Engineer: How does a helical minibinder grip a protein surface where acidic side chains, small hydrophobic patches and exposed backbone lie side by side? That is the problem posed by this site on an ester cyclase from Oceanospirillaceae.

The target sequence is: MTEDNKKLVEQFIYHAWGKGRYHLVRQMIARDFLYHACQSMATNGIDVLIDEIDTLRKALGDFDLVIEDILGEGDRVISVMTLCGTFNKSVFGISPNQKAIGITCAITWQLQRGRVRHMNVMIDMANIQRQLAAA

The starting binder, 82 residues long, is: SDDDDEDRRLVKKFGRPGAEPIRDFLALSDAEKRRVQRALLNETMRLSQAVQDAKKAGDPEAVEKAKRALGIVRKMLSEYQN

Analyst: All the structures and binding effects discussed here are computed predictions, and none is a measurement. The site is mostly strand, with a loop and a helix alongside. From binder helix 3, L41 rests on target D64, L65, V66, T82 and C84, M45 touches C84, and Q37 hydrogen-bonds to Y14. From helix 4, R74 pairs with target D62 and D64, L77 lies against D64, S78 hydrogen-bonds to K19, and Q81 reaches Y14 and L65. Each trial is compared with the reference, meaning the best design so far.

Engineer: What happens with the swap R34L, in helix 3?

Analyst: Binder R34 only grazes the target strand from V66 to I70. Computed binding goes down sharply with leucine, and the binder can no longer be placed reliably. Arginine may offer a favorable charge near target E68 and D69, though such faint contacts leave the cause uncertain.

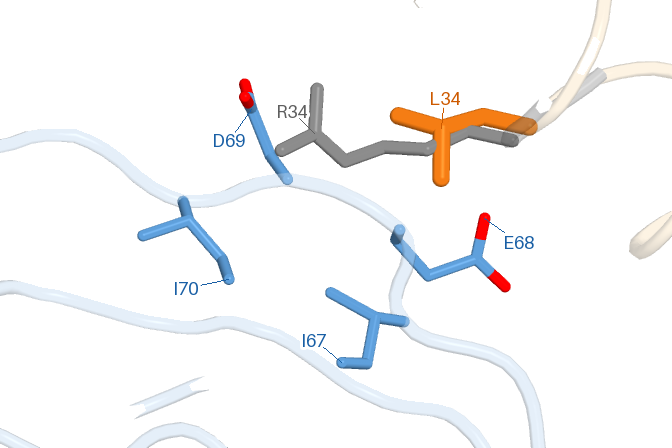
R34L is shown near target I67, E68, D69 and I70, with the old side chain gray, the new one orange and target residues blue. Throughout, dashed lines are the polar contacts of just the one model drawn; the text goes by what most predictions agree on, which may be fewer bonds.

Engineer: And D30K, earlier in that helix?

Analyst: Binder D30 has no lasting contact with the target. The swap is predicted to be neutral, so the starting design remains the reference. Lysine finds no steady partner either, which probably explains the tolerance. Elsewhere, binder M45 gains target I101 and G102, binder Q49 bonds to the A100 backbone, and the S78 backbone loses its bond to target K19.

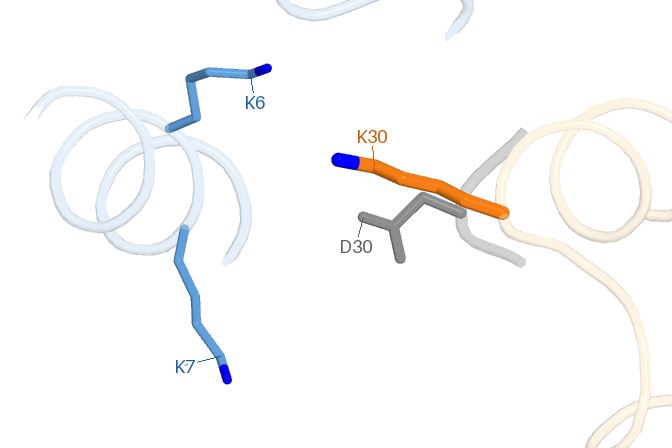
D30K is shown with target K6 and K7.

Engineer: What about Q81K, in helix 4?

Analyst: Binder Q81 leans on target Y14 and hydrogen-bonds to the L65 backbone. The lysine variant is expected to be a stronger binder and becomes the reference. K81 keeps both interactions and adds a salt bridge to target D64, a plausible contributor if its geometry is favorable. The M45 and Q49 gains recur, while binder Q37 loses its bond to Y14, and R74 and L77 stop packing against D64.

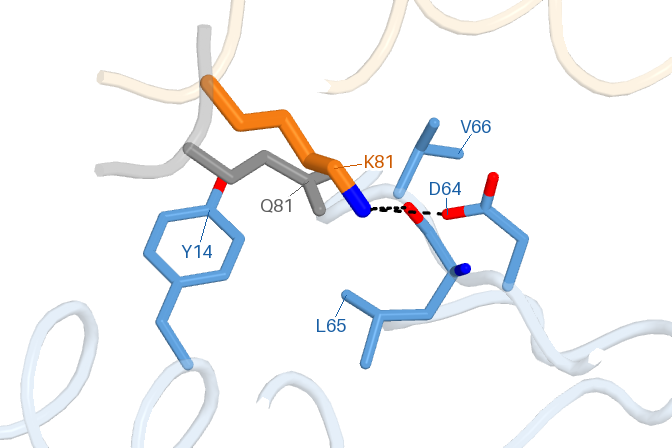
Q81K is shown with target Y14, D64, L65 and V66.

Engineer: With K81 carried forward, how does L77Y fare?

Analyst: Binder L77, one turn away in helix 4, now sits against target V66. Tyrosine is predicted to destabilize the complex severely. No dependable binding arrangement emerges, so there are no new contacts to interpret. The large, rigid ring may not fit where leucine does.

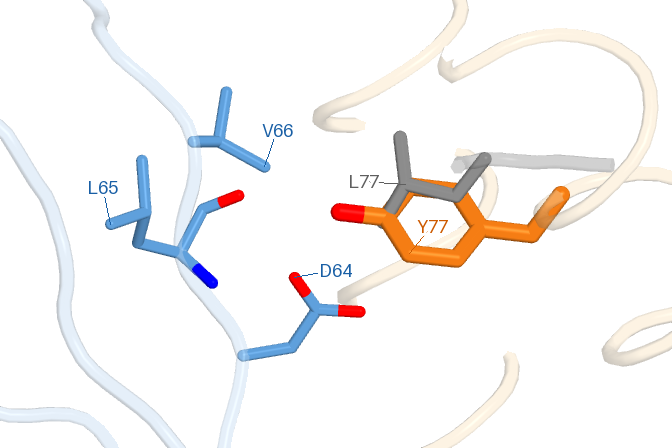
L77Y is shown beside target D64, L65 and V66.

Engineer: Back in helix 3, what does S48I do?

Analyst: Binder S48 only brushes target D62, T86 and A100. Computed binding goes up, and the reference now carries S48I+Q81K. Isoleucine settles against all three residues and G85, so it likely fills space that the small, polar serine leaves open. Binder T44 also gains target C84, while M45 lets go of I101 and G102.

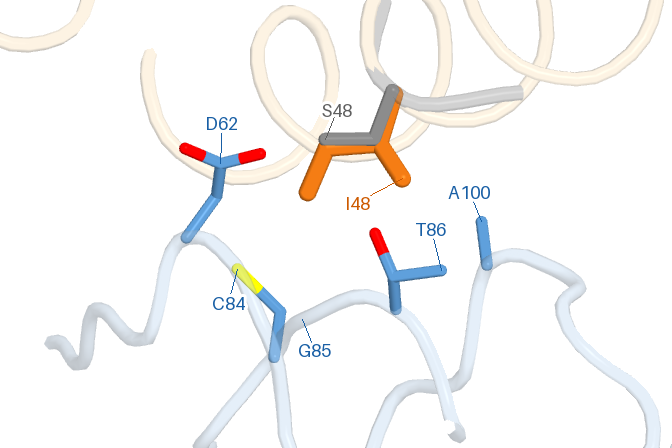
S48I is shown among target D62, C84, G85, T86 and A100.

Engineer: How does K81R compare?

Analyst: Binder K81 touches target Y14, pairs with D64 and bonds to the L65 backbone. The arginine variant is far inferior by the score. It makes the same set of contacts, so these do not explain the result. Its broader charged group might fit less comfortably, and positive charge alone appears insufficient here.

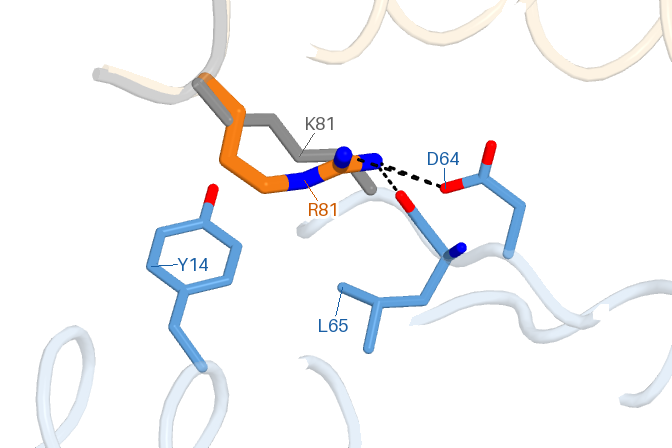
K81R is shown with target Y14, D64 and L65.

Engineer: And the opposite exchange in helix 4, R74K?

Analyst: Binder R74 lies against target D62, forms salt bridges with D62 and D64, and bonds to the F63 backbone. Computed binding is about unchanged, and the reference keeps arginine. Lysine loses the salt bridges but bonds to the backbones of both D62 and F63 and touches D64, which may compensate. Binder T44 loses its contact with C84.

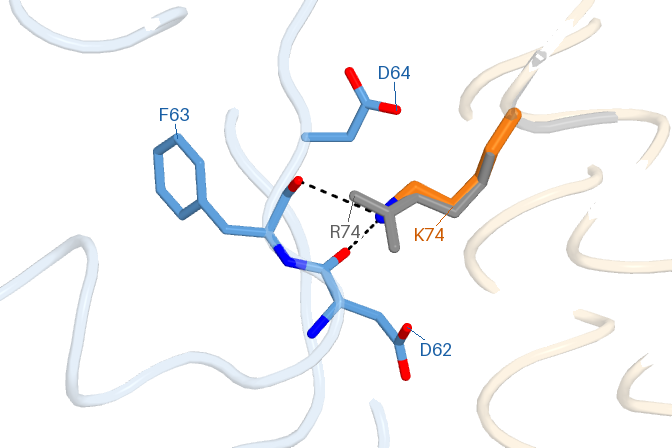
R74K is shown beside target D62, F63 and D64.

Engineer: What comes of Q49M, in helix 3?

Analyst: Binder Q49 hydrogen-bonds to the backbone of target A100. This swap is predicted to be strongly deleterious. Methionine touches A100 but cannot replace the amide's bond. Binder Q52 also loses target T86, although M45 regains I101 and G102. The polar link seems to be worth more than the added nonpolar contact.

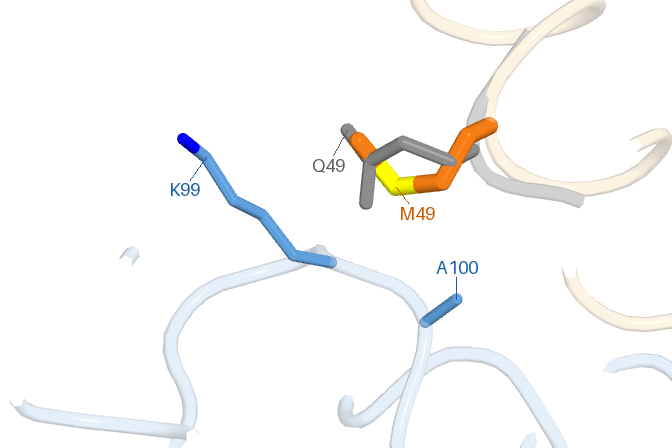
Q49M is shown near target K99 and A100.

Engineer: What about I48L, next door?

Analyst: Binder I48 covers target D62, G85, T86 and A100. Leucine is predicted to be neutral, so isoleucine stays. L48 retains only D62 and G85, and binder T44 loses target C84. Taken with the serine comparison, this suggests that nonpolar bulk near D62 and G85 matters more than the exact branching.

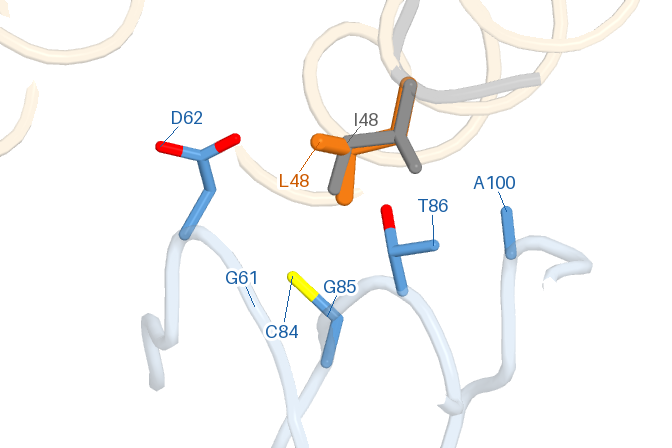
I48L is shown among target G61, D62, C84, G85, T86 and A100.

Engineer: Returning to helix 4, how does the L77K trial turn out?

Analyst: Binder L77 makes a hydrophobic contact with target V66. With lysine, the design is expected to be a much weaker binder. K77 instead touches D64, forms a salt bridge with it and bonds to the L65 backbone. Binder M45 gains target G102, and T44 loses C84. Lysine gives up V66 for partners that binder K81 already engages, so lost packing and crowded positive charges may both hurt.

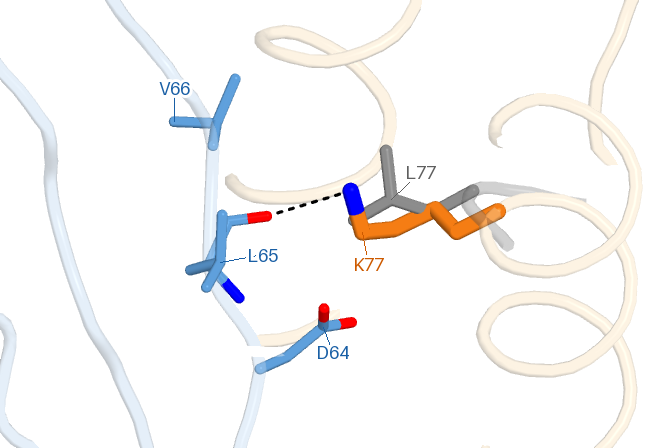
L77K is shown with target D64, L65 and V66.

Engineer: And L77I at the same position?

Analyst: The starting point is again leucine against target V66. Computed binding drops steeply. Isoleucine contacts D64 in place of V66. The two side chains are equal in size and similarly hydrophobic, so shape is the likely issue: isoleucine branches closer to the backbone.

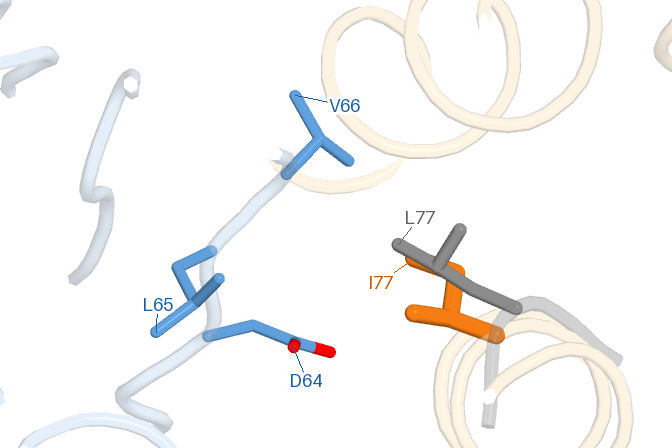
L77I is shown beside target D64, L65 and V66.

Engineer: What does L41M do in helix 3?

Analyst: Binder L41 spans two target strands, touching D64, L65 and V66 on one and T82 and C84 on the other. Methionine is inferior by the score, though less drastically than the swaps at position 77. It loses T82 while keeping the rest, and binder T44 loses C84. Leucine's forked end probably covers this patch better than a flexible, unbranched chain.

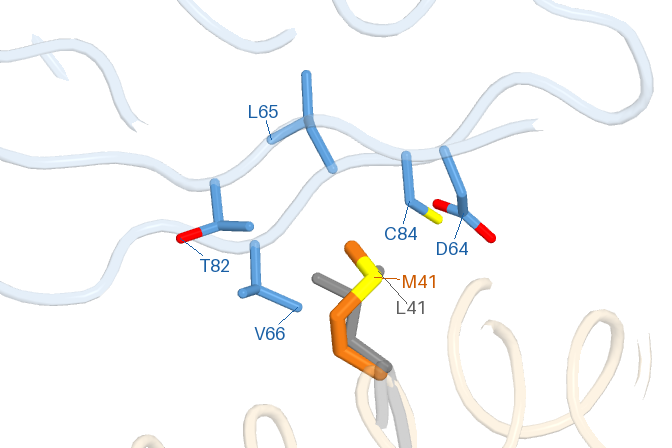
L41M is shown with target D64, L65, V66, T82 and C84.

Engineer: One turn earlier, what about Q37W?

Analyst: In the reference, binder Q37 rests against target V66. Tryptophan is predicted to destabilize the complex greatly, and the binder's placement becomes uncertain. The bulky ring may crowd the interface, but there are no trustworthy contacts to confirm that.

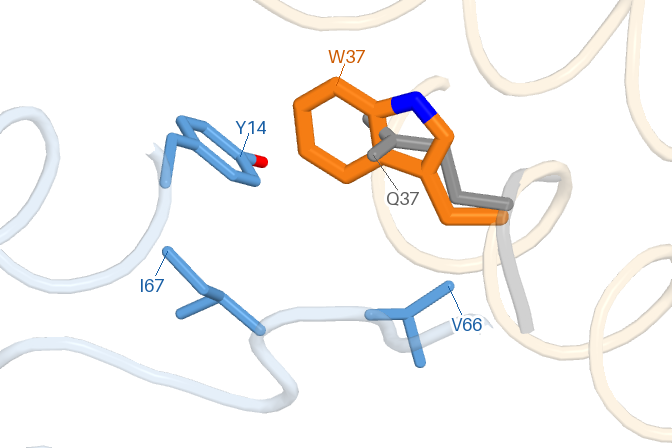
Q37W is shown laid onto the earlier design's pose, with target Y14, V66 and I67.

Engineer: How does K81V fare in helix 4?

Analyst: Binder K81 engages target Y14, D64 and the L65 backbone. The valine variant is expected to be a far weaker binder. Only the Y14 contact survives. A short hydrocarbon side chain can supply neither the salt bridge nor the hydrogen bond, which likely accounts for the loss.

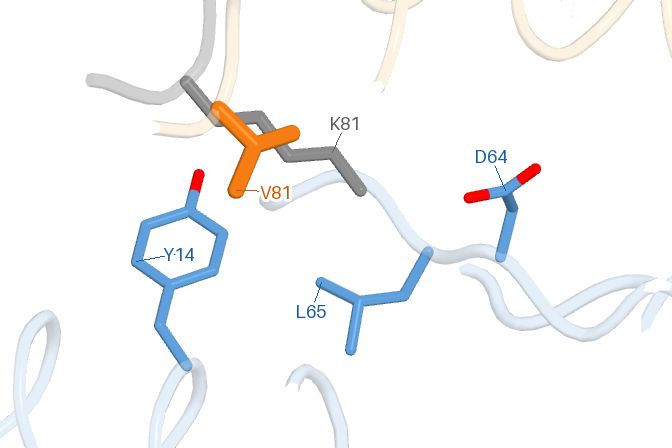
K81V is shown near target Y14, D64 and L65.

Engineer: What happens with Q37V?

Analyst: This again replaces the helix 3 glutamine lying on target V66. It is predicted to be highly deleterious, and no reliable bound arrangement appears. Since small valine and large tryptophan both fare poorly, crowding alone is an unlikely explanation. Glutamine's polarity or flexible reach may be what matters.

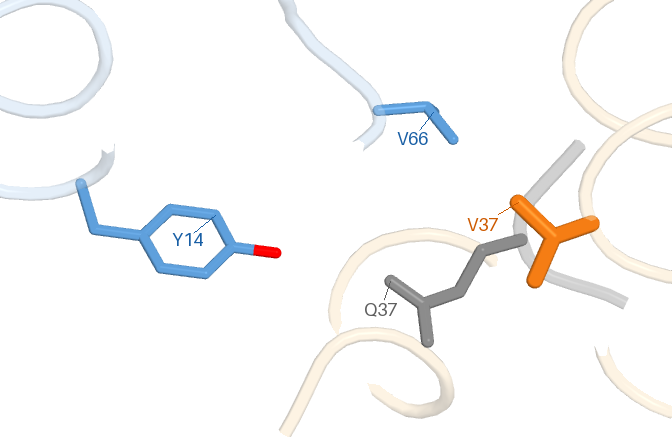
Q37V is shown with target Y14 and V66.

Engineer: And L77V, in helix 4?

Analyst: The reference still has L77 against target V66. With valine, computed binding goes down by a wide margin. V77 touches D64 instead, and binder Q37 loses V66 as well. As with the other replacements here, the likely problem is a failure to reproduce leucine's fit against V66.

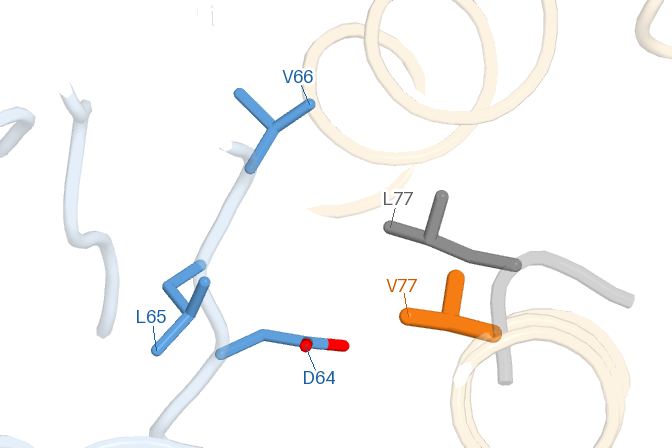
L77V is shown near target D64, L65 and V66.

Engineer: Which design is best overall?

Analyst: It is S48I+Q81K, which is far superior to the start by the score and has a confidently predicted interface.

Its sequence is: SDDDDEDRRLVKKFGRPGAEPIRDFLALSDAEKRRVQRALLNETMRLIQAVQDAKKAGDPEAVEKAKRALGIVRKMLSEYKN

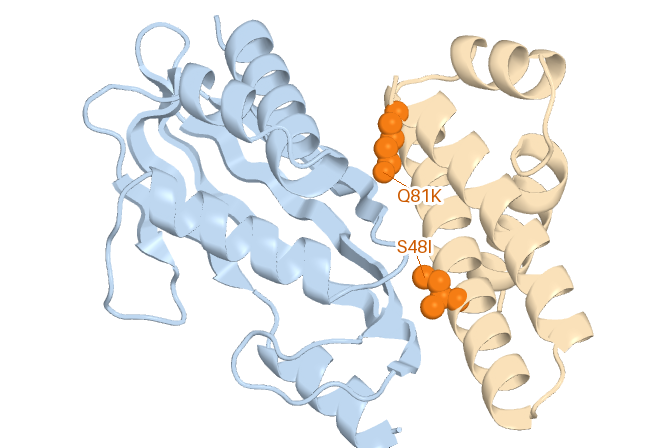
The whole final complex is shown with the target pale blue, the binder pale orange and the S48I+Q81K side chains as orange spheres.

Engineer: So what does this target want from a binder?

Analyst: The predictions favor a closely fitted nonpolar center with polar links around it. In the center, they prefer leucine at binder position 41, spanning the two strands, and leucine at 77, against target V66. Position 48 benefits from isoleucine or leucine near target D62 and G85. Binder T44 and M45 touch target C84, and Q52 touches T86, but no swap tests them.

Around that center, the predictions favor glutamine at 37 beside target V66, glutamine at 49 for the A100 backbone, and specifically lysine at 81 for Y14, D64 and the L65 backbone. Position 74 accepts arginine or lysine at the target's D62 and F63 loop, while position 30, off the interface, tolerates a charge reversal.

They argue against nonpolar replacements for binder R34, Q37, Q49 or K81, and against a ring, a positive charge or branching near the backbone at 77. Even conservative swaps call for caution, since L41M, L77I and K81R all lower computed binding.